Recognition of a clostridial RQC P-site tRNA stabilizing factor by a nanobody

The target is the RQC P-site tRNA stabilizing factor from Clostridia, or possibly one domain of it: MRLDKFLKVSRLIPRRAVAQDVLREGLVTVNGRPAKPATRVKPGDVVVLSLGHRTIKFEVVGLAEHVTAKEAPGLYRFLED

The starting nanobody, numbered sequentially along its chain, is: QVQLQESGGGLVQAGGSLRLSCAASERSSDLQIMGWFRQGPGKEREFAAAISLSGGSTYYADSVKGRFTISRDNDKNTVYLQMNSLKPDDTAVYYCAADEQDLQRLARDSIFYEYWGQGTQVTVSS

Here is the predicted structure of the unmutated complex.
């Protein structure tokens, strides 16, 4: 699944245009490599989002085309560093 | 679709107070967090405050702690920002934001909010 779509479906970054902008700015890595909007993700992938003042790290847990707001957090798990 | 309507902005002298309100539409989804961001002249949009609608936790930017208080109306989909001891640097357009996830530690970053109001101007004169 495309990372920009995953961020929207999981409701982490629900506005897809914002997710695309964040990815194009080079603020995201997948398994340590710089990511693009079209970067594919799968369960087990580790995503790092660098926001300047802090870093957010999560693991992809599942993929789905559509989930409810209550189900969406189940698609990922935050990782502490 | 959730719609957010801000009110309570205006012109106030330094040291004064204002109370902003943000009402979510009655047709809104099950919102879990609401908050306020602001954009001053020539500045980027920055976090001011947020409140969890499920747990009641509050979050504040360091620049407003002790001066601003966010609260909610238990009977309405409405949040308030009480702004005391206002300074000229508080001059900004204040935007209400909301999301269907309780963002917790993500509440300070605008990219995680789905719904946004049109903004209300607050001007603090010296």
């Amino acid at each position: 699944m495309r990372l920009d779509k995953f961020l929207k479906v999981s409701r982490l970054i629900p506005r897809r245009a914002v997710a695309q902008d964040v990815l194009r700015e080079g603020l995201v890595t997948v398994n340590g490599r710089p990511a693009k909007p079209a970067t594919r993700v799968k369960p087990g992938d580790v995503v790092v989002l660098s926001l300047g003042h802090r870093t957010i790290k999560f693991e992809v847990v599942g993929l789905a085309e559509h989930v409810t707001a209550k189900e969406a957090p189940g698609l990922y798990r935050f990782l502490e560093d | 679709q959730v719609q957010l309507q801000e009110s309570g902005g205006g012109l106030v002298q330094a040291g004064g107070s204002l109370r902003l309100s943000c009402a979510a539409s009655e047709r809104s989804s099950d919102l879990q967090i609401m908050g306020w961001f602001r954009q001053g002249p020539g500045k980027e949009r920055e976090f001011a405050a947020a409140i969890s609608l499920s747990g009641g936790s509050t979050y504040y930017a360091d620049s407003v702690k002790g001066r601003f208080t966010i609260s909610r109306d238990n009977d309405k989909n409405t949040v308030y920002l009480q702004m005391n001891s206002l300074k000229p640097d508080d001059t900004a357009v204040y935007y209400c934001a909301a999301d269907e996830q309780d963002l917790q530690r993500l509440a300070r970053d605008s990219i995680f909010y789905e719904y946004w109001g049109q903004g209300t101007q607050v001007t603090v004169s010296s």

Every structure and outcome described here is computed rather than measured.

The first step is L106->D. L106, in the binder's CDR3 loop, rests against target I56 and F78. All told, the variant is predicted to bind far more weakly than the starting sequence, which remains the parent. No reliable pose emerges, probably because a carboxylate is costly to bury against nonpolar side chains.

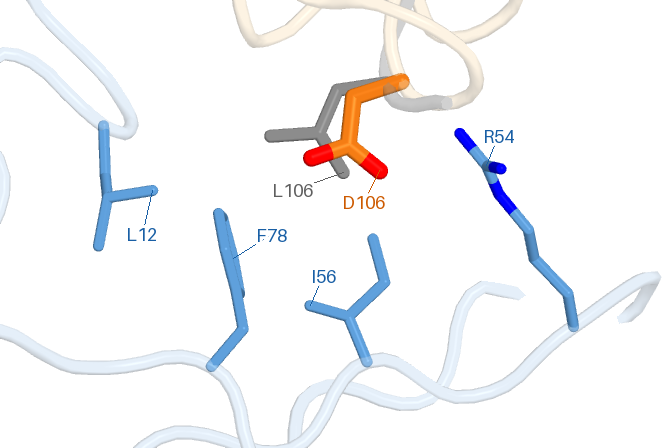
L106->D on the parent's pose, with the old side chain gray, the new one orange and target L12, R54, I56 and F78 blue. Here and below, any dashes link polar atoms that lie close in one sampled model; the text counts only contacts that most of the models share.

Y113->D changes a CDR3 tyrosine that only grazes target P14 and R15. Computationally, this binder compares very unfavorably with the parent sequence and cannot be placed with confidence. Such light contacts do not explain the loss, although the ring may help shape the loop.

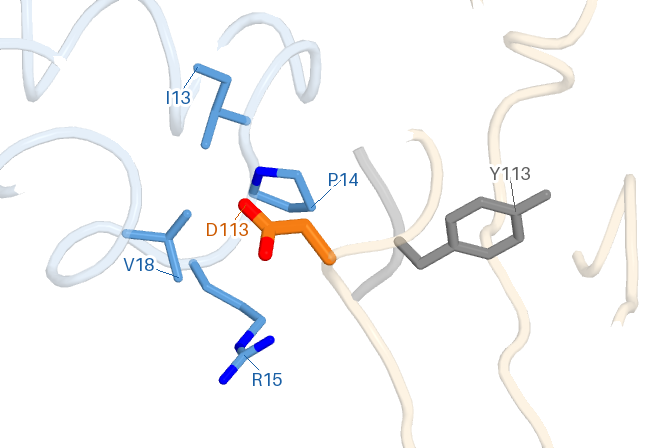
Y113->D on the parent's pose, near target I13, P14, R15 and V18.

Q101->Y replaces a CDR3 glutamine lying against target R11 and P73. Predicted affinity declines steeply from that of the parent sequence. The variant finds no settled position, perhaps because a rigid ring cannot fit where the slender glutamine does.

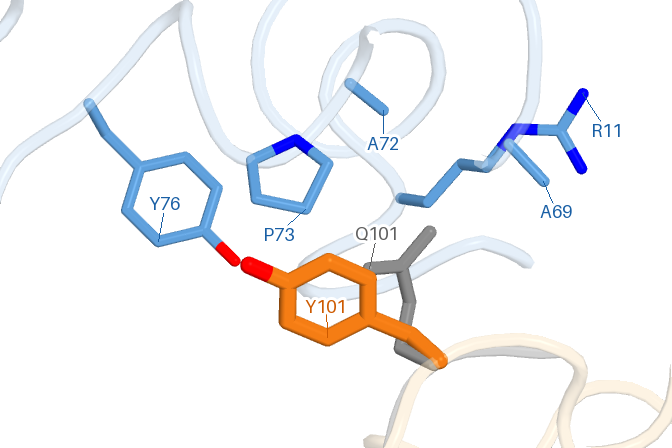
Q101->Y on the parent's pose, near target R11, A69 and P73.

The next step is G55->D + L103->W + L106->F. Binder G55 (CDR2) and L103 (CDR3) have no lasting target contact, while L106 meets target I56 and F78. The predicted effect on binding is unfavorable. The nanobody docks differently, with its W103 on target L51 and its F106 on target V18, D21 and V22. The larger rings may favor this other arrangement, but no mutation can be singled out.

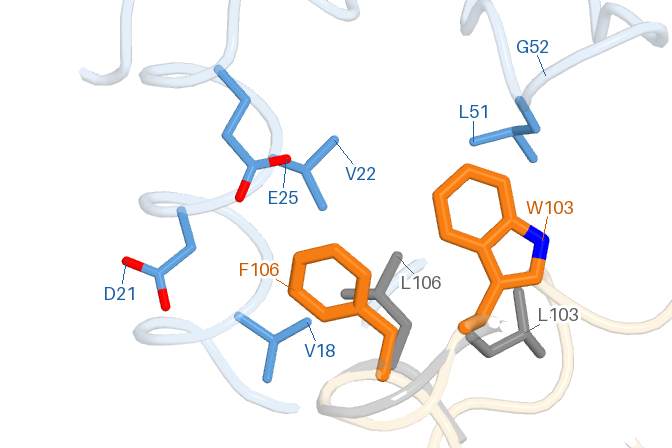
L103->W + L106->F, with the parent overlaid on the new pose, near target V18, D21, V22 and L51.

D109->T alters a CDR3 aspartate that touches target L51, hydrogen bonds to H53 and forms a salt bridge with R54. The upshot is much worse predicted binding, with no dependable pose. Threonine cannot supply the charge that pairs with the arginine, a likely cause.

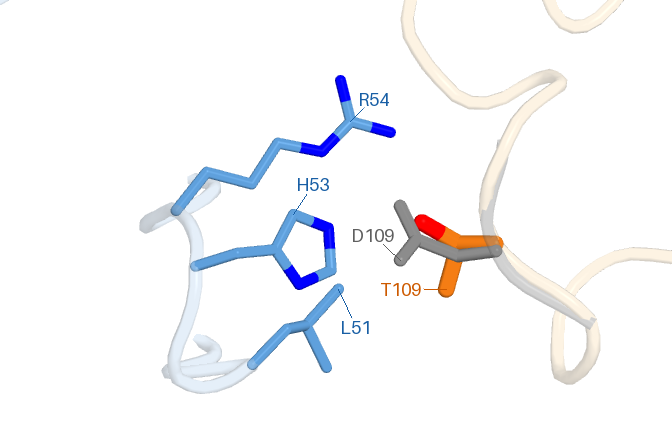
D109->T on the parent's pose, near target L51, H53 and R54.

R105->E reverses a charge in CDR3, where the arginine makes a backbone hydrogen bond to target R54 and leans on F78. Overall, the variant is predicted to bind more strongly, and it becomes the parent sequence. The backbone bond survives and the F78 contact goes. Less positive charge near target R54 may outweigh the lost packing.

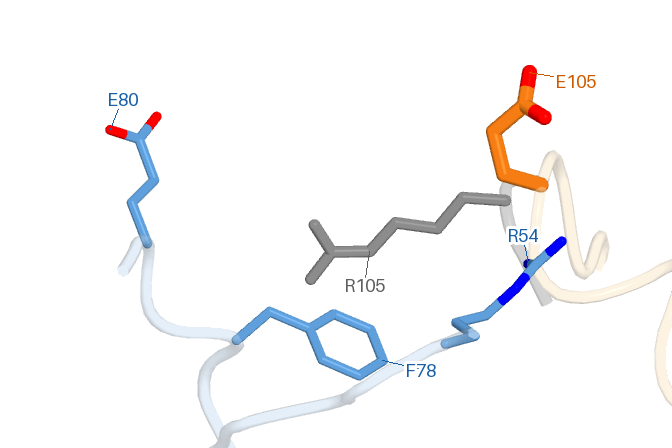
R105->E beside target R54, F78 and E80.

D99->N neutralizes a CDR3 residue that just brushes target P14. In the calculations, this binder compares favorably with the parent sequence, and N99 is carried forward with E105. The asparagine touches P14 just as lightly, so the contacts leave the gain unexplained.

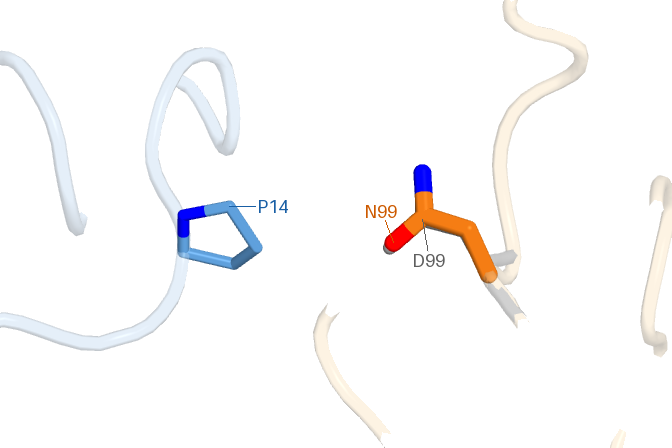
D99->N beside target P14.

I111->T + F112->Y + Y113->V changes a run of CDR3. Binder I111 lies against target I13, V18, V22 and L51, binder F112 sits among target L12, I13, L49, L51 and I56, and binder Y113 skims target P14 and R15. Expected affinity falls far below that of the parent sequence, and no clear pose remains. Hydroxyl groups plausibly suit this nonpolar patch poorly, though losing Y113 may also matter.

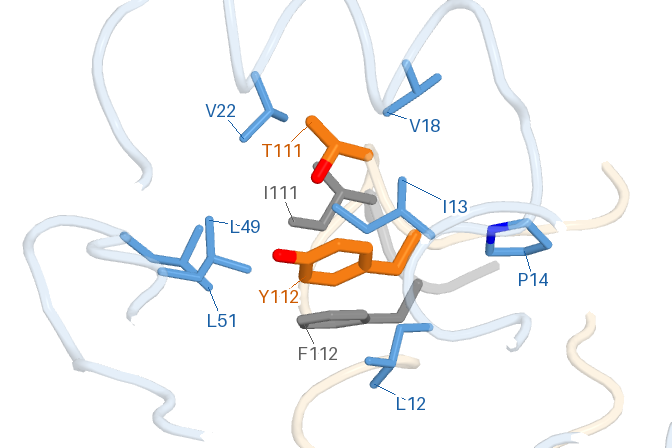
I111->T + F112->Y on the parent's pose, near target L12, I13, V18, V22, L49 and L51.

E105->R restores the binder's arginine in place of the glutamate, which has a backbone hydrogen bond to target R54. The computed effect is unfavorable, so E105 stays. The arginine keeps that bond, regains target F78 and adds a salt bridge to target E80. Extra contacts need not mean improvement, and the loop's charge may count for more here.

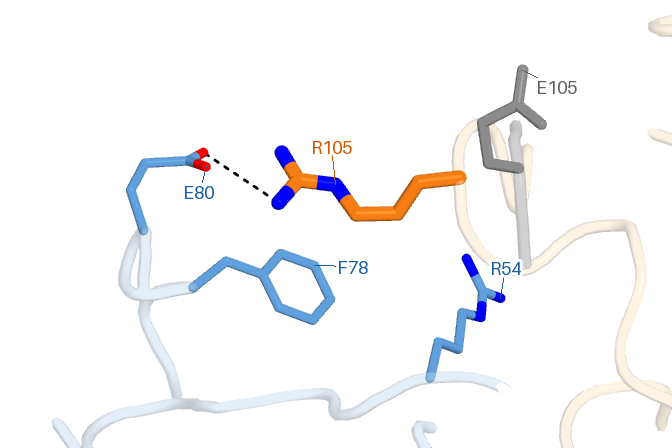
E105->R beside target R54, F78 and E80.

D30->S changes a CDR1 residue with no persistent target contact. In short, predicted binding is about the same, and the mutation is not kept. Serine also stays clear of the target, which probably explains the indifference.

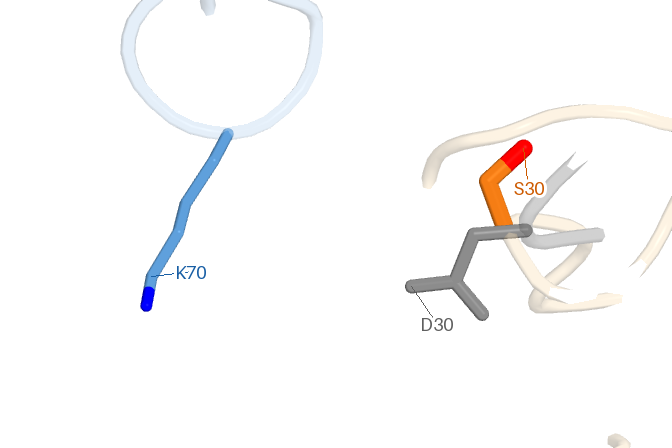
D30->S, shown with target K70.

In L106->V + D109->E + Y113->N, the binder's leucine currently touches target I56, its aspartate meets L51 and hydrogen bonds to H53, and its tyrosine grazes P14 and R15. Taken together, the mutations are predicted to weaken binding greatly, leaving no trustworthy pose. Side-chain length may matter at 106 and 109, but replacing Y113 could be enough by itself.

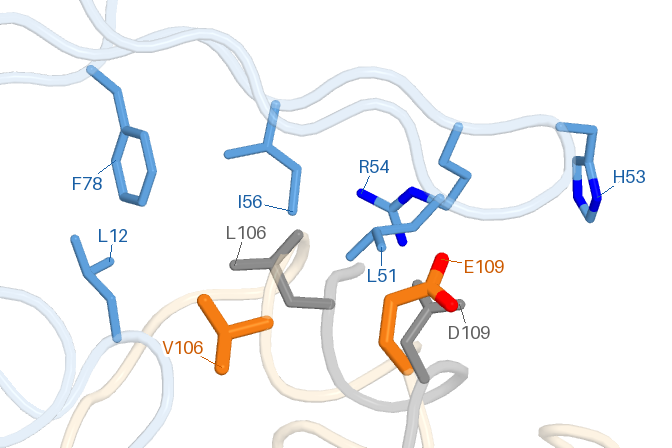
L106->V + D109->E near target L51, H53, R54, I56 and F78.

S52->R replaces a CDR2 serine that does not steadily engage the target. Computationally, the variant binds comparably to the parent sequence, which is retained. The arginine finds no partner either, presumably being too distant.

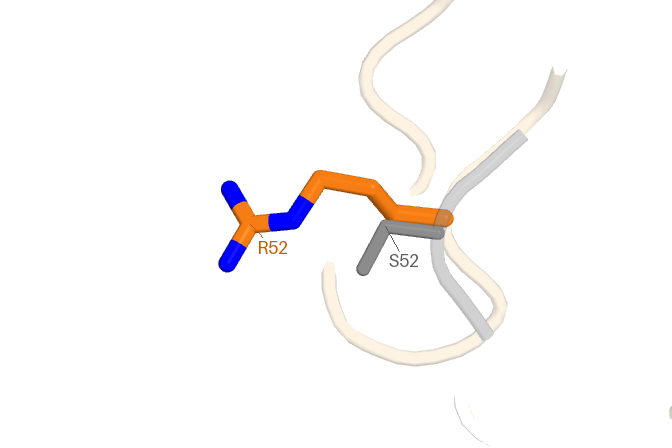
S52->R, with no target residue close enough to draw.

N99->W enlarges the binder residue that lightly touches target P14. Modelled affinity declines, and N99 stays. The tryptophan hydrogen bonds to the backbone of target R11 and binder L103 reaches target F78, but binder I111 loses target I13. The bulky ring may shift the loop at a cost the new contacts do not repay.

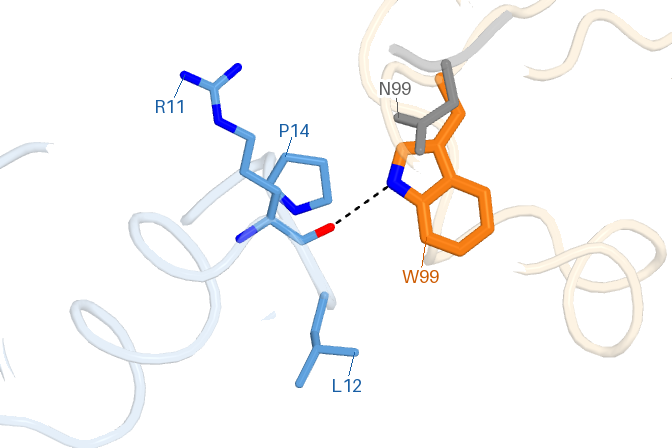
N99->W beside target R11, L12 and P14.

Next comes N99->M + E100->I + F112->M, all in CDR3. N99 brushes target P14, E100 forms a salt bridge with target R11, and F112 nestles among target L12, I13, L49, L51 and I56. The predicted effect is strongly unfavorable. M99 has no stable contact, I100 merely rests on R11, and M112 only skims the nonpolar patch. Binder L103 gains target F78, while binder Q101 loses a hydrogen bond to the backbone of target A69. Losing both the ion pair and the aromatic packing is a likely cause, though their shares are unknown.

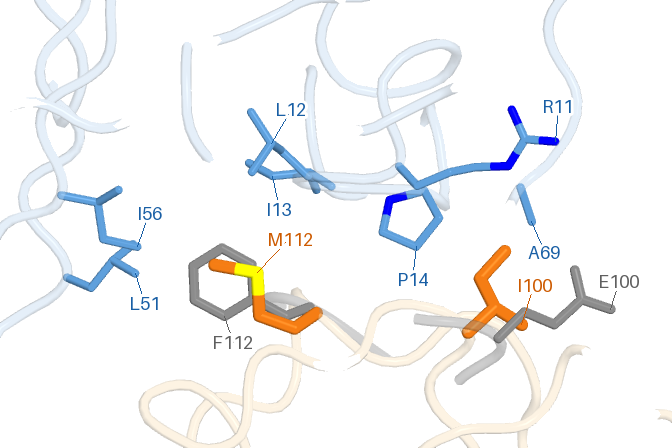
E100->I + F112->M near target R11, L12, I13, L51 and I56.

D30->S + L103->D + E105->R changes two binder residues without steady target contacts, along with the glutamate that has a backbone bond to target R54. The result is better predicted binding, and this variant becomes the parent sequence. S30 remains out of contact, D103 and R105 both meet target F78, and the backbone bond persists. Binder L106 trades target I56 for L12, and binder I111 loses target I13 and L51. Alone, D30->S is neutral and E105->R is unfavorable, which points to L103->D, at least in this combination. Its negative charge may offset the returning arginine.

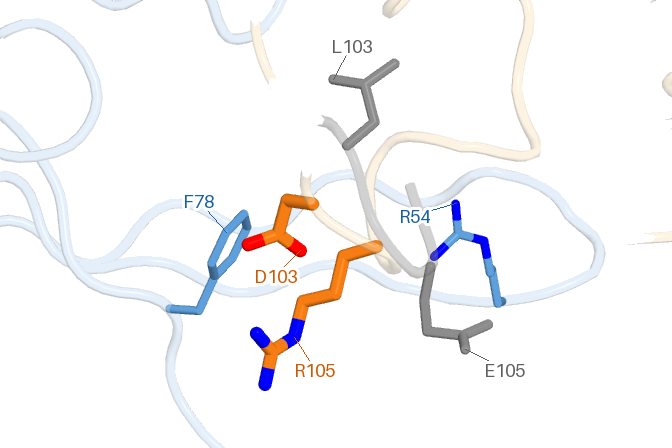
L103->D + E105->R, with the previous binder overlaid on the new pose, near target R54 and F78.

D103->Y replaces the binder aspartate lying against target F78. All told, the variant is predicted to bind far more weakly, with no convincing pose. The ring may crowd the site, and removing the acid may leave binder R105 uncompensated.

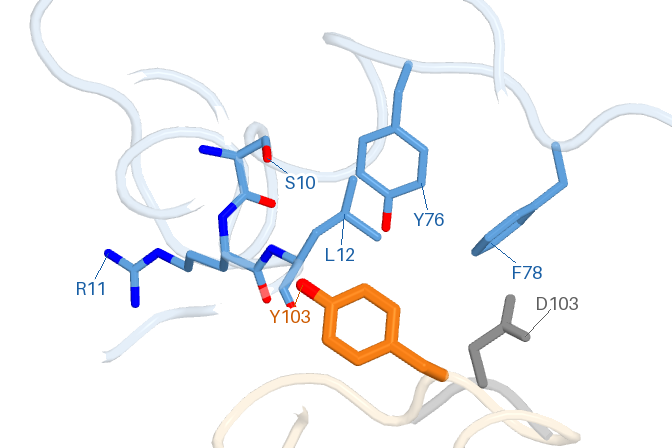
D103->Y on the parent's pose, near target R11, L12, Y76 and F78.

In D109->Y + I111->A + Y113->E, the binder's aspartate engages target L51, H53 and R54, its isoleucine covers V18 and V22, and its tyrosine skims P14 and R15. In the calculations, this binder compares very poorly with the parent sequence and has no well-defined pose. Lost charge pairing, reduced nonpolar packing and an altered loop shape could each contribute.

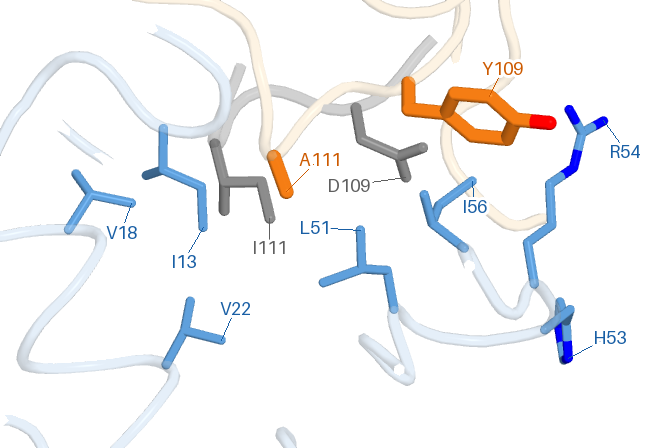
D109->Y + I111->A near target V18, V22, L51, H53 and R54.

The best design, predicted to bind far better than the start, carries D30->S + D99->N + L103->D: QVQLQESGGGLVQAGGSLRLSCAASERSSSLQIMGWFRQGPGKEREFAAAISLSGGSTYYADSVKGRFTISRDNDKNTVYLQMNSLKPDDTAVYYCAANEQDDQRLARDSIFYEYWGQGTQVTVSS

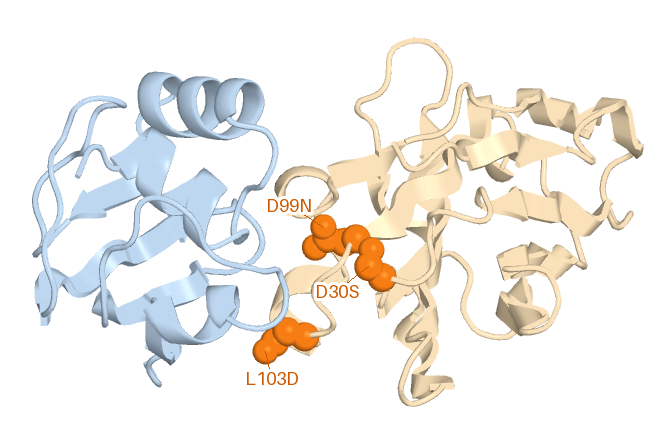
The final complex, with the target pale blue, the binder pale orange and side chains that differ from the start as orange spheres.

The predictions favor a binder whose CDR3 offers this target a nonpolar center with acidic flanks. In the center, binder F112 sits among target I13, L49, L51 and I56, binder I111 covers target V18 and V22, and binder L106 meets target L12 and F78. On the flanks, binder E100 pairs with target R11, and binder D109 engages target H53 and R54. A slender, polar Q101 fits against target R11, P73 and the A69 backbone. Binder E114 and framework W116 rest on target P14 and R15 respectively, though neither is tested by mutation.

The predictions also favor asparagine at binder position 99, an acid at 103 or 105, and keeping Y113 despite its light contact, while the single mutations at 30 and 52 make little difference. They argue against large aromatic rings at 99, 101 and 103, a negative charge at 106 and loss of the aspartate at 109. On the evidence of combined mutations only, they also disfavor smaller or more polar side chains at 111 and 112.